The target was porphobilinogen deaminase from Comamonadaceae.

Target sequence: MQHSSCIFLFSVPTAPQRIDTYAPEISTTLMVKKVIIATRESRLALWQAEHVKALLEARMGWQVELLGMTTMGDQIQDRSLSKVGGKGLFVKELEVAIEEGRADMAVHSLKDVPMDLPDGFALACVLERGDPHDAFVSNNFDSLAALPLGAVVGTSSLRRLVLLKAIRPDLLVKPLRGNLDTRLRKLDEGQYDAIVLAAAGLQRLGMQARIKSIFSSQDMLPAAGQGALGIEVAASRSDLIQDLATLADMPTWLAVTAERTVSRAMGGSCSMPLAAFTTGNAAEGLLLRAAWGDPASDQLASTPLKPMVYASDTASVSNFAQAEALGDKVASALRAGGAVWTNNAGLVQGQ

Starting minibinder sequence: SEEEEEEEEKEEVIEELEEFFKEKVKEYVGDLAMDAFFGLSYIRQYKNGYVSINNPEFWALLREIAQDLAEEGEKHGYDMSELYELLSLI

Folding the sequences together gives this model.
């Protein structure tokens, strides 16, 4: 007896018998989709990949495997090696795995990925957003306001640098690199009085007890897409793009599209001194706020400087084009207020 | 006075470091450009009166970022001899 369908993974152990009476409509055999998620092996990256794996299994019935990829950044806690690799090296390794057919998708925190993906890739899904806010983490102090004059605060984010200086210009902001565990260890070893981390990362790993306070968005406007996860696939995988769209949280996706459009319009780098954050809802009006600061500005002057530039606007947003229009409008207002980014800080050395 | 001379020497090194970082922010990419930005940020905090020239943490941070930049710049093939010379003065 012969299988007439293209499905052959049911094959039988040895013995068989085949019966025509049987190739049943029941065995109309939708293949169980099998997918591989390429992921870094840091605790937070694995949490994110496992989270998506569980969603795909529960909501779609897919068989999902993780392909763990060791990178220099995941194994190395040395600041100098993270400077060589940067965020772009990690994303590139995952994309190579997809191009080579070793994996079907990658999961990203959207704040770490530029809006324009390389040719051949697509953002297939944006999931329901986690906490978009920043967390103040310190062993000895309860809040930013409690820090002594001249305290050392750790971050490598130019966004956090300019926003911290706007509130507490006396603080010495020292670069802090590495994965989440490395950053916490450096704090615990006494290298910093406090550090700033995304609240979602700590909450996802069950480390909310490390959070001494959460910044209001008034004081620390979030990065574009902060707290949201996205799924990247090869653009040729129209099957995945179609299927994964059913998993998407459209309110989140529209909101982060408006935010990330500001980033794209201002130069497209995830490392710019730029914040963009939406509140409200798409039907009644999204409020998009953005902030930009020059990290090298000289406030004492022979030359007038604008240490921070803010812009905001509101629009009804029901599709991606309207989200992008809102983002472009806010970016234009930032530029009209003096925001300019002409430096190379976000580009990867030695491509 | 000796105290005035020491402060003038420190201020001269700061001016040279500032000019170095300003040029390199425009020239470098990635983490090299970021380290130059952090160096500028420390110098600008001093110039704006938020940090004393005699604050040992200010100098420790400035040395650390300059040393990191010099080592990483050499790995990328940049001539870092000017920065090493400035480091020897602090």
């Amino acid at each position: 007896m012969q299988h007439s369908s293209c499905i052959f993974l049911f094959s039988v152990p040895t013995a068989p018998q085949r019966i025509d009476t049987y190739a049943p409509e029941i065995s109309t055999t939708l293949m169980v989709k099998k997918v591989i998620i390429a992921t870094r092996e840091s605790r937070l990256a694995l949490w994110q990949a496992e989270h998506v794996k569980a969603l795909l299994e529960a909501r779609m019935g897919w068989q999902v495997e993780l392909l763990g990829m060791t990178t220099m950044g995941d194994q190395i806690q040395d600041r100098s090696l993270s400077k060589v690799g940067g965020k772009g090296l990690f994303v590139k390794e995952l994309e190579v795995a997809i191009e080579e057919g070793r994996a079907d998708m990658a999961v990203h925190s959207l704040k770490d990925v530029p809006m324009d993906l390389p040719d051949g890739f697509a953002l297939a899904c944006v999931l329901e957003r986690g906490d978009p806010h920043d967390a103040f983490v310190s062993n000895n102090f309860d809040s930013l306001a409690a820090l002594p004059l001249g305290a050392v605060v750790g971050t490598s984010s130019l966004r956090r640098l300019v926003l911290l200086k706007a509130i507490r210009p006396d603080l010495l902001v020292k670069p802090l690199r590495g994965n989440l565990d490395t950053r916490l260890r450096k704090l615990d070893e006494g290298q910093y009085d406090a550090i700033v981390l995304a609240a979602a990362g700590l909450q996802r790993l069950g480390m909310q007890a490390r959070i001494k306070s959460i910044f209001s968005s008034q004081d620390m406007l979030p990065a574009a897409g902060q707290g949201a996860l996205g799924i990247e696939v090869a653009a040729s995988r129209s099957d995945l793009i179609q299927d994964l769209a059913t998993l998407a949280d459209m309110p989140t996706w529209l909101a982060v599209t408006a935010e990330r459009t500001v980033s794209r319009a201002m130069g497209g780098s995830c490392s710019m001194p730029l914040a963009a954050f939406t509140t409200g809802n798409a039907a009644e009006g999204l409020l998009l706020r953005a902030a930009w600061g020059d990290p090298a500005s000289d406030q004492l002057a022979s030359t007038p400087l604008k240490p921070m530039v803010y812009a905001s606007d509101t629009a009804s947003v029901s599709n991606f084009a309207q989200a992008e229009a809102l983002g472009d409008k806010v970016a234009s207002a930032l530029r009209a207020g003096g925001a300019v980014w002409t430096n190379n800080a976000g580009l990867v050395q030695g491509q | 006075s000796e105290e005035e001379e020491e402060e003038e020497e420190k201020e001269e090194v700061i001016e040279e470091l500032e000019e170095f970082f300003k040029e390199k922010v425009k020239e470098y990419v990635g983490d090299l450009a970021m380290d130059a930005f952090f160096g500028l940020s420390y110098i600008r905090q001093y110039k704006n009166g938020y940090v004393s020239i005699n604050n040992p943490e200010f100098w420790a941070l400035l040395r650390e970022i300059a040393q990191d930049l010099a080592e990483e710049g050499e790995k990328h093939g940049y001539d870092m001899s000017e920065l090493y010379e400035l480091l020897s003065l602090i």

Every structure and outcome here came from prediction, so experiments might tell a different story.

## Round 1: Phe37Val and Tyr50Arg

The first round paired Phe37Val with Tyr50Arg. Phe37, on the binder's second helix, lay against the target's Pro295, Ala296, Trp341, Asn343 and Ala345. Tyr50, in the following loop, rested on the target's Pro169 and Asp170.

With both mutations in place, the binder was predicted to hold the target more loosely, so the starting sequence remained the working design. No reliable binding arrangement emerged. Valine may have been too small to replace the ring, or arginine may have suited the loop poorly, but the pairing left us unable to tell.

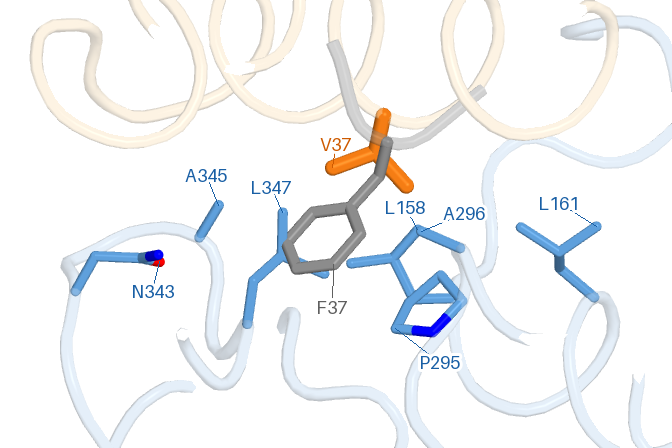
Phe37Val, with the old side chain in gray, the new one in orange, and target residues including Pro295, Ala296 and Asn343 in blue. Here and below, any dashes link polar atoms that lie close in one sampled model; the text follows the consensus of the predictions, so the two can differ.

## Round 2: His76Gln

Next came His76Gln, on the binder's third helix, where histidine leaned on the target's Gln349.

Against the working design, this was predicted to make a poorer binder, and it was dropped. The glutamine found no lasting partner, and the binder shifted, separating its Val29, Ala33 and Phe37 from the target's Asn344, Ala345 and Asn343, respectively. Those losses may have mattered, though the contacts did not explain why this particular substitution moved the binder.

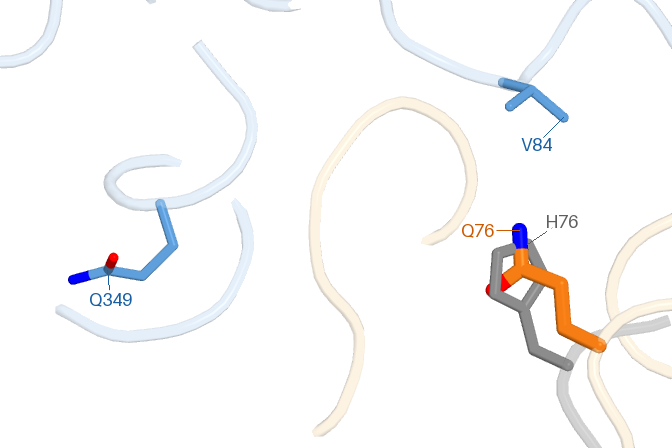
His76Gln, shown with the target's Val84 and Gln349.

## Round 3: Asp35Glu

Back on the second helix, Asp35Glu lengthened an acidic side chain that formed a salt bridge with the target's Arg177.

The mutation greatly weakened predicted binding and was discarded. The binder could no longer be placed with confidence. Glutamate carried the same charge with just one more methylene group, so the likely lesson was about geometry: the acid may have needed to meet the arginine at a particular distance and angle.

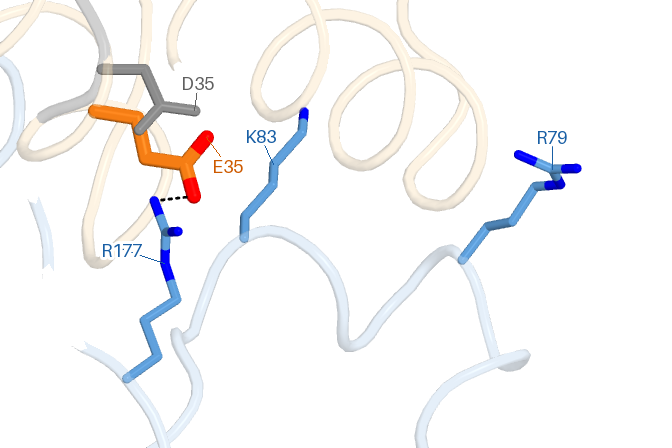
Asp35Glu, with the target's Arg79, Lys83 and Arg177.

## Round 4: Asp31Lys

One helical turn away, the binder's Asp31 also formed a salt bridge with the target's Arg177. Asp31Lys reversed its charge.

Here the computed call was that binding fell sharply, and the aspartate stayed. There was no trustworthy complex to inspect, but putting a positive side chain beside an arginine plausibly turned attraction into repulsion.

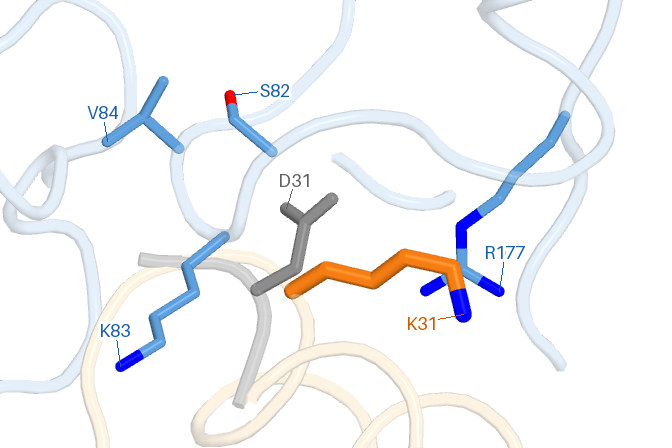
Asp31Lys, with the target's Ser82, Lys83, Val84 and Arg177.

## Round 5: Asn48Phe and Tyr50His

This round combined Asn48Phe and Tyr50His. Asn48, late in the second helix, hydrogen-bonded to the backbone of the target's Leu300, while the binder's Tyr50 still lay on the target's Pro169 and Asp170.

The pair badly hurt modelled binding and was set aside. Again, the binder's position was uncertain. A phenylalanine side chain could not supply the amide's hydrogen bond, and histidine offered less packing surface than tyrosine. Either or both could have been responsible.

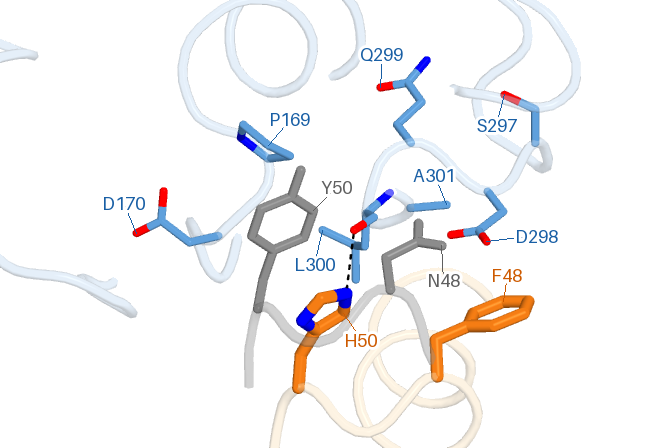
Asn48Phe and Tyr50His, with target residues including Pro169, Asp170, Gln299 and Leu300.

## Round 6: Lys26Ser

Lys26Ser took us to the first helix, where the lysine's backbone hydrogen-bonded to the target's Asn344.

Predicted binding stayed roughly put, and the working design kept its lysine. Serine only grazed Asn344, and the binder's Met34 left the target's Ser271. Meanwhile, the binder's Val29 reached the target's Val348, and its Asn48 hydrogen-bonded to the backbone of the target's Gln299. These changes may have cancelled out, or the lysine side chain may simply have contributed little.

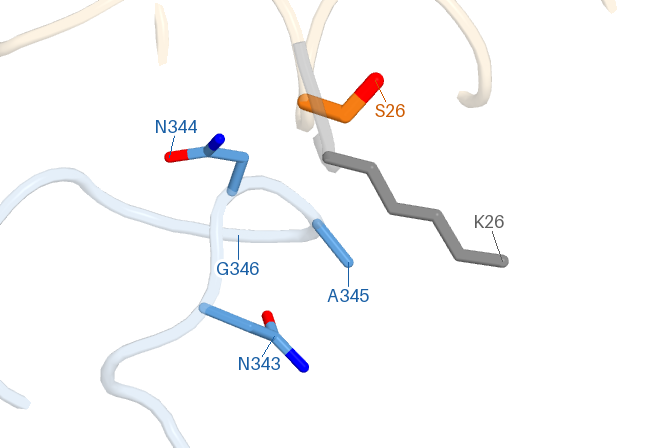
Lys26Ser, with the target's Asn343, Asn344, Ala345 and Gly346.

## Round 7: Glu57Arg and His76Asn

Glu57Arg and His76Asn both fell on the third helix. Glu57 sat against the target's Val152 and Leu172, and His76 against the target's Gln349.

Once these mutations were made, the binder was expected to bind more tightly, and this became the working design. Arg57 kept the contact with Val152 and formed a salt bridge with the target's Asp193, while Asn76 merely brushed the target's Ser82. The binder's Phe37 also reached the target's Leu347, although some neighboring packing was lost. Arginine's long stem and positive tip seemed well suited to a hydrophobic patch beside an acid, but neither mutation was tested alone.

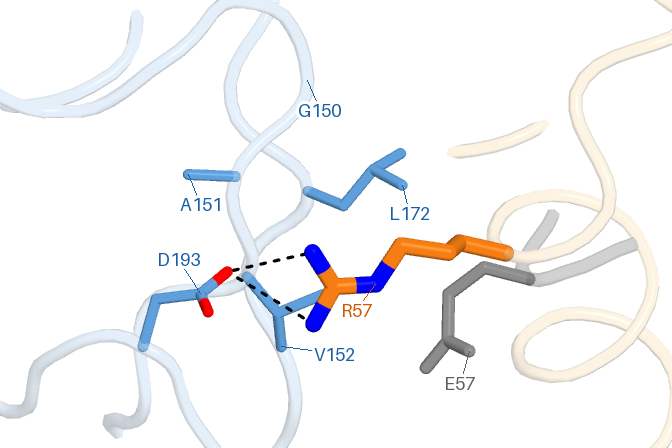
Glu57Arg, with target residues including Val152, Leu172 and Asp193.

## Round 8: Leu61Val

A turn farther along that helix, Leu61Val shortened a side chain that touched the target's Leu172 and Lys174.

Compared with the working design, this was predicted to be a better binder, and it was carried forward. Valine met the target's Val152 and Lys174, and the binder settled differently. Its Phe38 gained packing against the target's Thr155 and Leu158, and the backbone of its Asp31 hydrogen-bonded to the target's Arg177. In exchange, the binder's Leu40 and Tyr42 let go of the target's Ala296 and Val173, respectively. The smaller side chain probably allowed a better fit elsewhere.

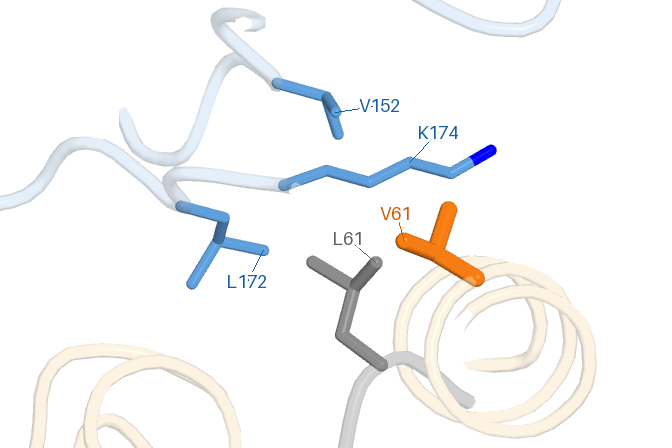
Leu61Val, with the target's Val152, Leu172 and Lys174.

## Round 9: Ala33Ile and Asn76Met

Then came Ala33Ile with Asn76Met. By this point Ala33, on the second helix, nestled against the target's Leu347, while Asn76 skimmed the target's Ser80 and Leu81.

Together they weakened computed binding severely, and neither was kept. Ile33 met the target's Asn343, and Met76 made only glancing contact with the target's loop from Ser82 to Gly85. The binder moved and gained some packing, but its Asp31 lost its hold on the target's Arg177, including the salt bridge. Added bulk at either position may have displaced an interaction worth more than the new packing.

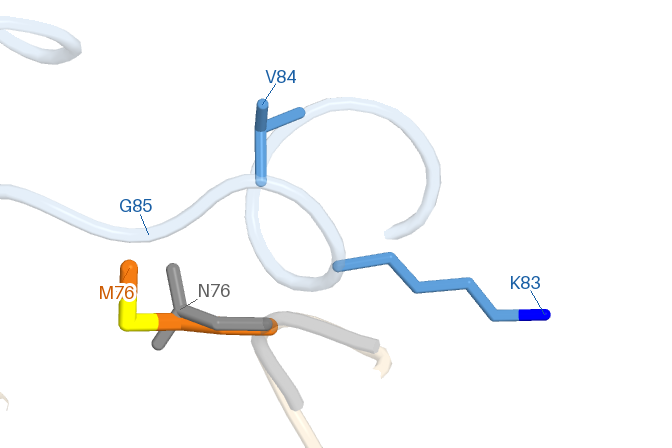
Asn76Met, with the old binder laid onto the new pose, beside the target's Lys83, Val84 and Gly85.

## Round 10: Glu64Asp

Glu64Asp shortened an acid on the third helix that formed a salt bridge with the target's Lys174.

The prediction this time was a steep drop in binding, so glutamate remained. Yet aspartate kept the salt bridge and also lay against that lysine, and the binder's Asn48 gained a hydrogen bond to the backbone of the target's Gln299. The contacts did not explain the drop. A shorter reach might have strained the pairing, but that was only a guess.

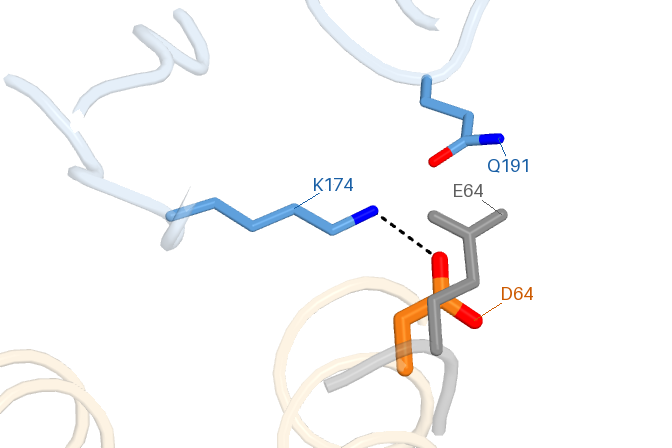
Glu64Asp, with the target's Lys174 and Gln191.

## Round 11: Arg57Glu and Lys75Phe

On the same helix, Arg57Glu came with Lys75Phe. Arg57 engaged the target's Val152 and Asp193, whereas Lys75 had no consistent target partner.

The change hurt predicted binding greatly and was rejected. Glu57 made no stable contact, although Phe75 found the target's Ile76 and Arg79. The binder shifted, and its Phe37 and Phe38 parted from the target's Leu347 and Thr155, respectively. Losing the salt bridge to Asp193 was a plausible cause, consistent with round 7, but Phe75 could also have drawn the binder out of position.

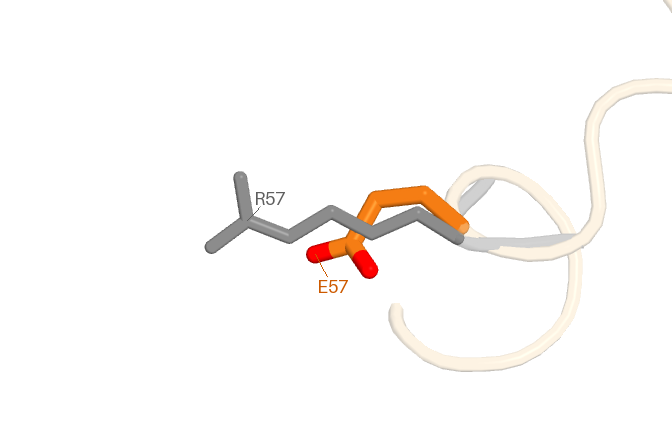
Arg57Glu, with the old binder laid onto the new pose and no target residue near enough to draw.

## Round 12: Met34Ile and Gln45Ala

Met34Ile and Gln45Ala returned us to the second helix. Met34 lay against the target's Leu158 and Leu347. Gln45 hydrogen-bonded to the backbone of the target's Pro169 and Leu171 and touched its Leu172.

Modelled binding went up, and both mutations entered the working design. Ile34 contacted the target's Leu158 and Ser271, while Ala45 scarcely reached the target's Lys165. The binder's Phe37, Phe38 and Leu40 gained packing with the target's Trp341, Lys174 and Ala296, respectively, though other contacts lapsed, including the backbone hydrogen bond from the binder's Asp31. A less flexible isoleucine or a small, helix-favoring alanine may have seated the helix well enough to outweigh the lost hydrogen bonds.

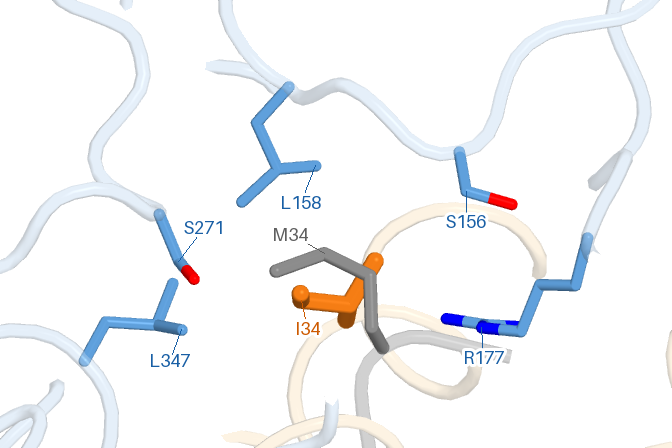
Met34Ile, with target residues including Leu158, Ser271 and Leu347.

## Round 13: Lys22Arg and Arg44Val

Lys22Arg was paired with Arg44Val. Lys22, on the first helix, had no persistent target contact. Arg44, on the second, hydrogen-bonded to the backbone of the target's Ala296 and leaned on its Asp298.

With this pair in place, the binder was predicted to bind about as before, and the working design stood. Val44 only brushed the target's Pro295, Ser297 and Leu300, but Arg22 now hydrogen-bonded to the Ala296 backbone. One arginine appeared to have taken over the other's job.

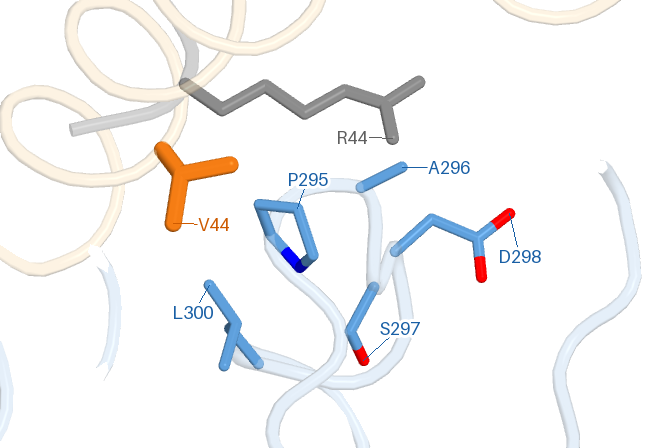
Arg44Val, with target residues including Pro295, Ala296 and Asp298.

## The design and its lessons

The best design overall came from round 12 and carried Met34Ile, Gln45Ala, Glu57Arg, Leu61Val and His76Asn. It was predicted to bind far better than the start, with a confidently modelled interface.

Final sequence: SEEEEEEEEKEEVIEELEEFFKEKVKEYVGDLAIDAFFGLSYIRAYKNGYVSINNPRFWAVLREIAQDLAEEGEKNGYDMSELYELLSLI

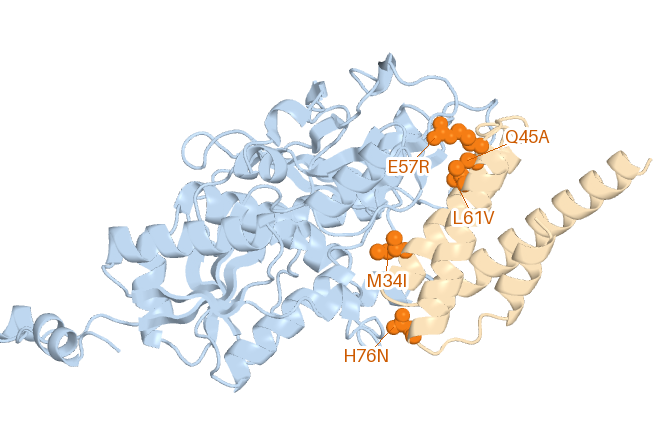
The whole final complex, with the target in pale blue, the binder in pale orange, and side chains that differ from the start as orange spheres.

So what did this target want? The predictions favored a hydrophobic face on the binder's second helix, with Ile34, Phe37 and Phe38 gathered around the target's Leu158, and a compact valine at position 61 on the third helix. Hydrogen bonds to the target's backbone came from binder residues including Arg44 and Asn48, though an arginine at position 22 seemed able to stand in for the former.

Around that core, they favored matched charges: the binder's Asp31 and Asp35 for the target's Arg177, its Glu64 for the target's Lys174, and probably its Arg57 for the target's Asp193. They argued against reversing the charge at position 31, lengthening the acid at 35, shortening the acid at 64, or placing glutamine at 76. Less certainly, because those mutations came in pairs, they also disfavored shrinking Phe37, replacing Tyr50, returning an acid to 57, or adding hydrophobic bulk at 33, 48, 75 or 76.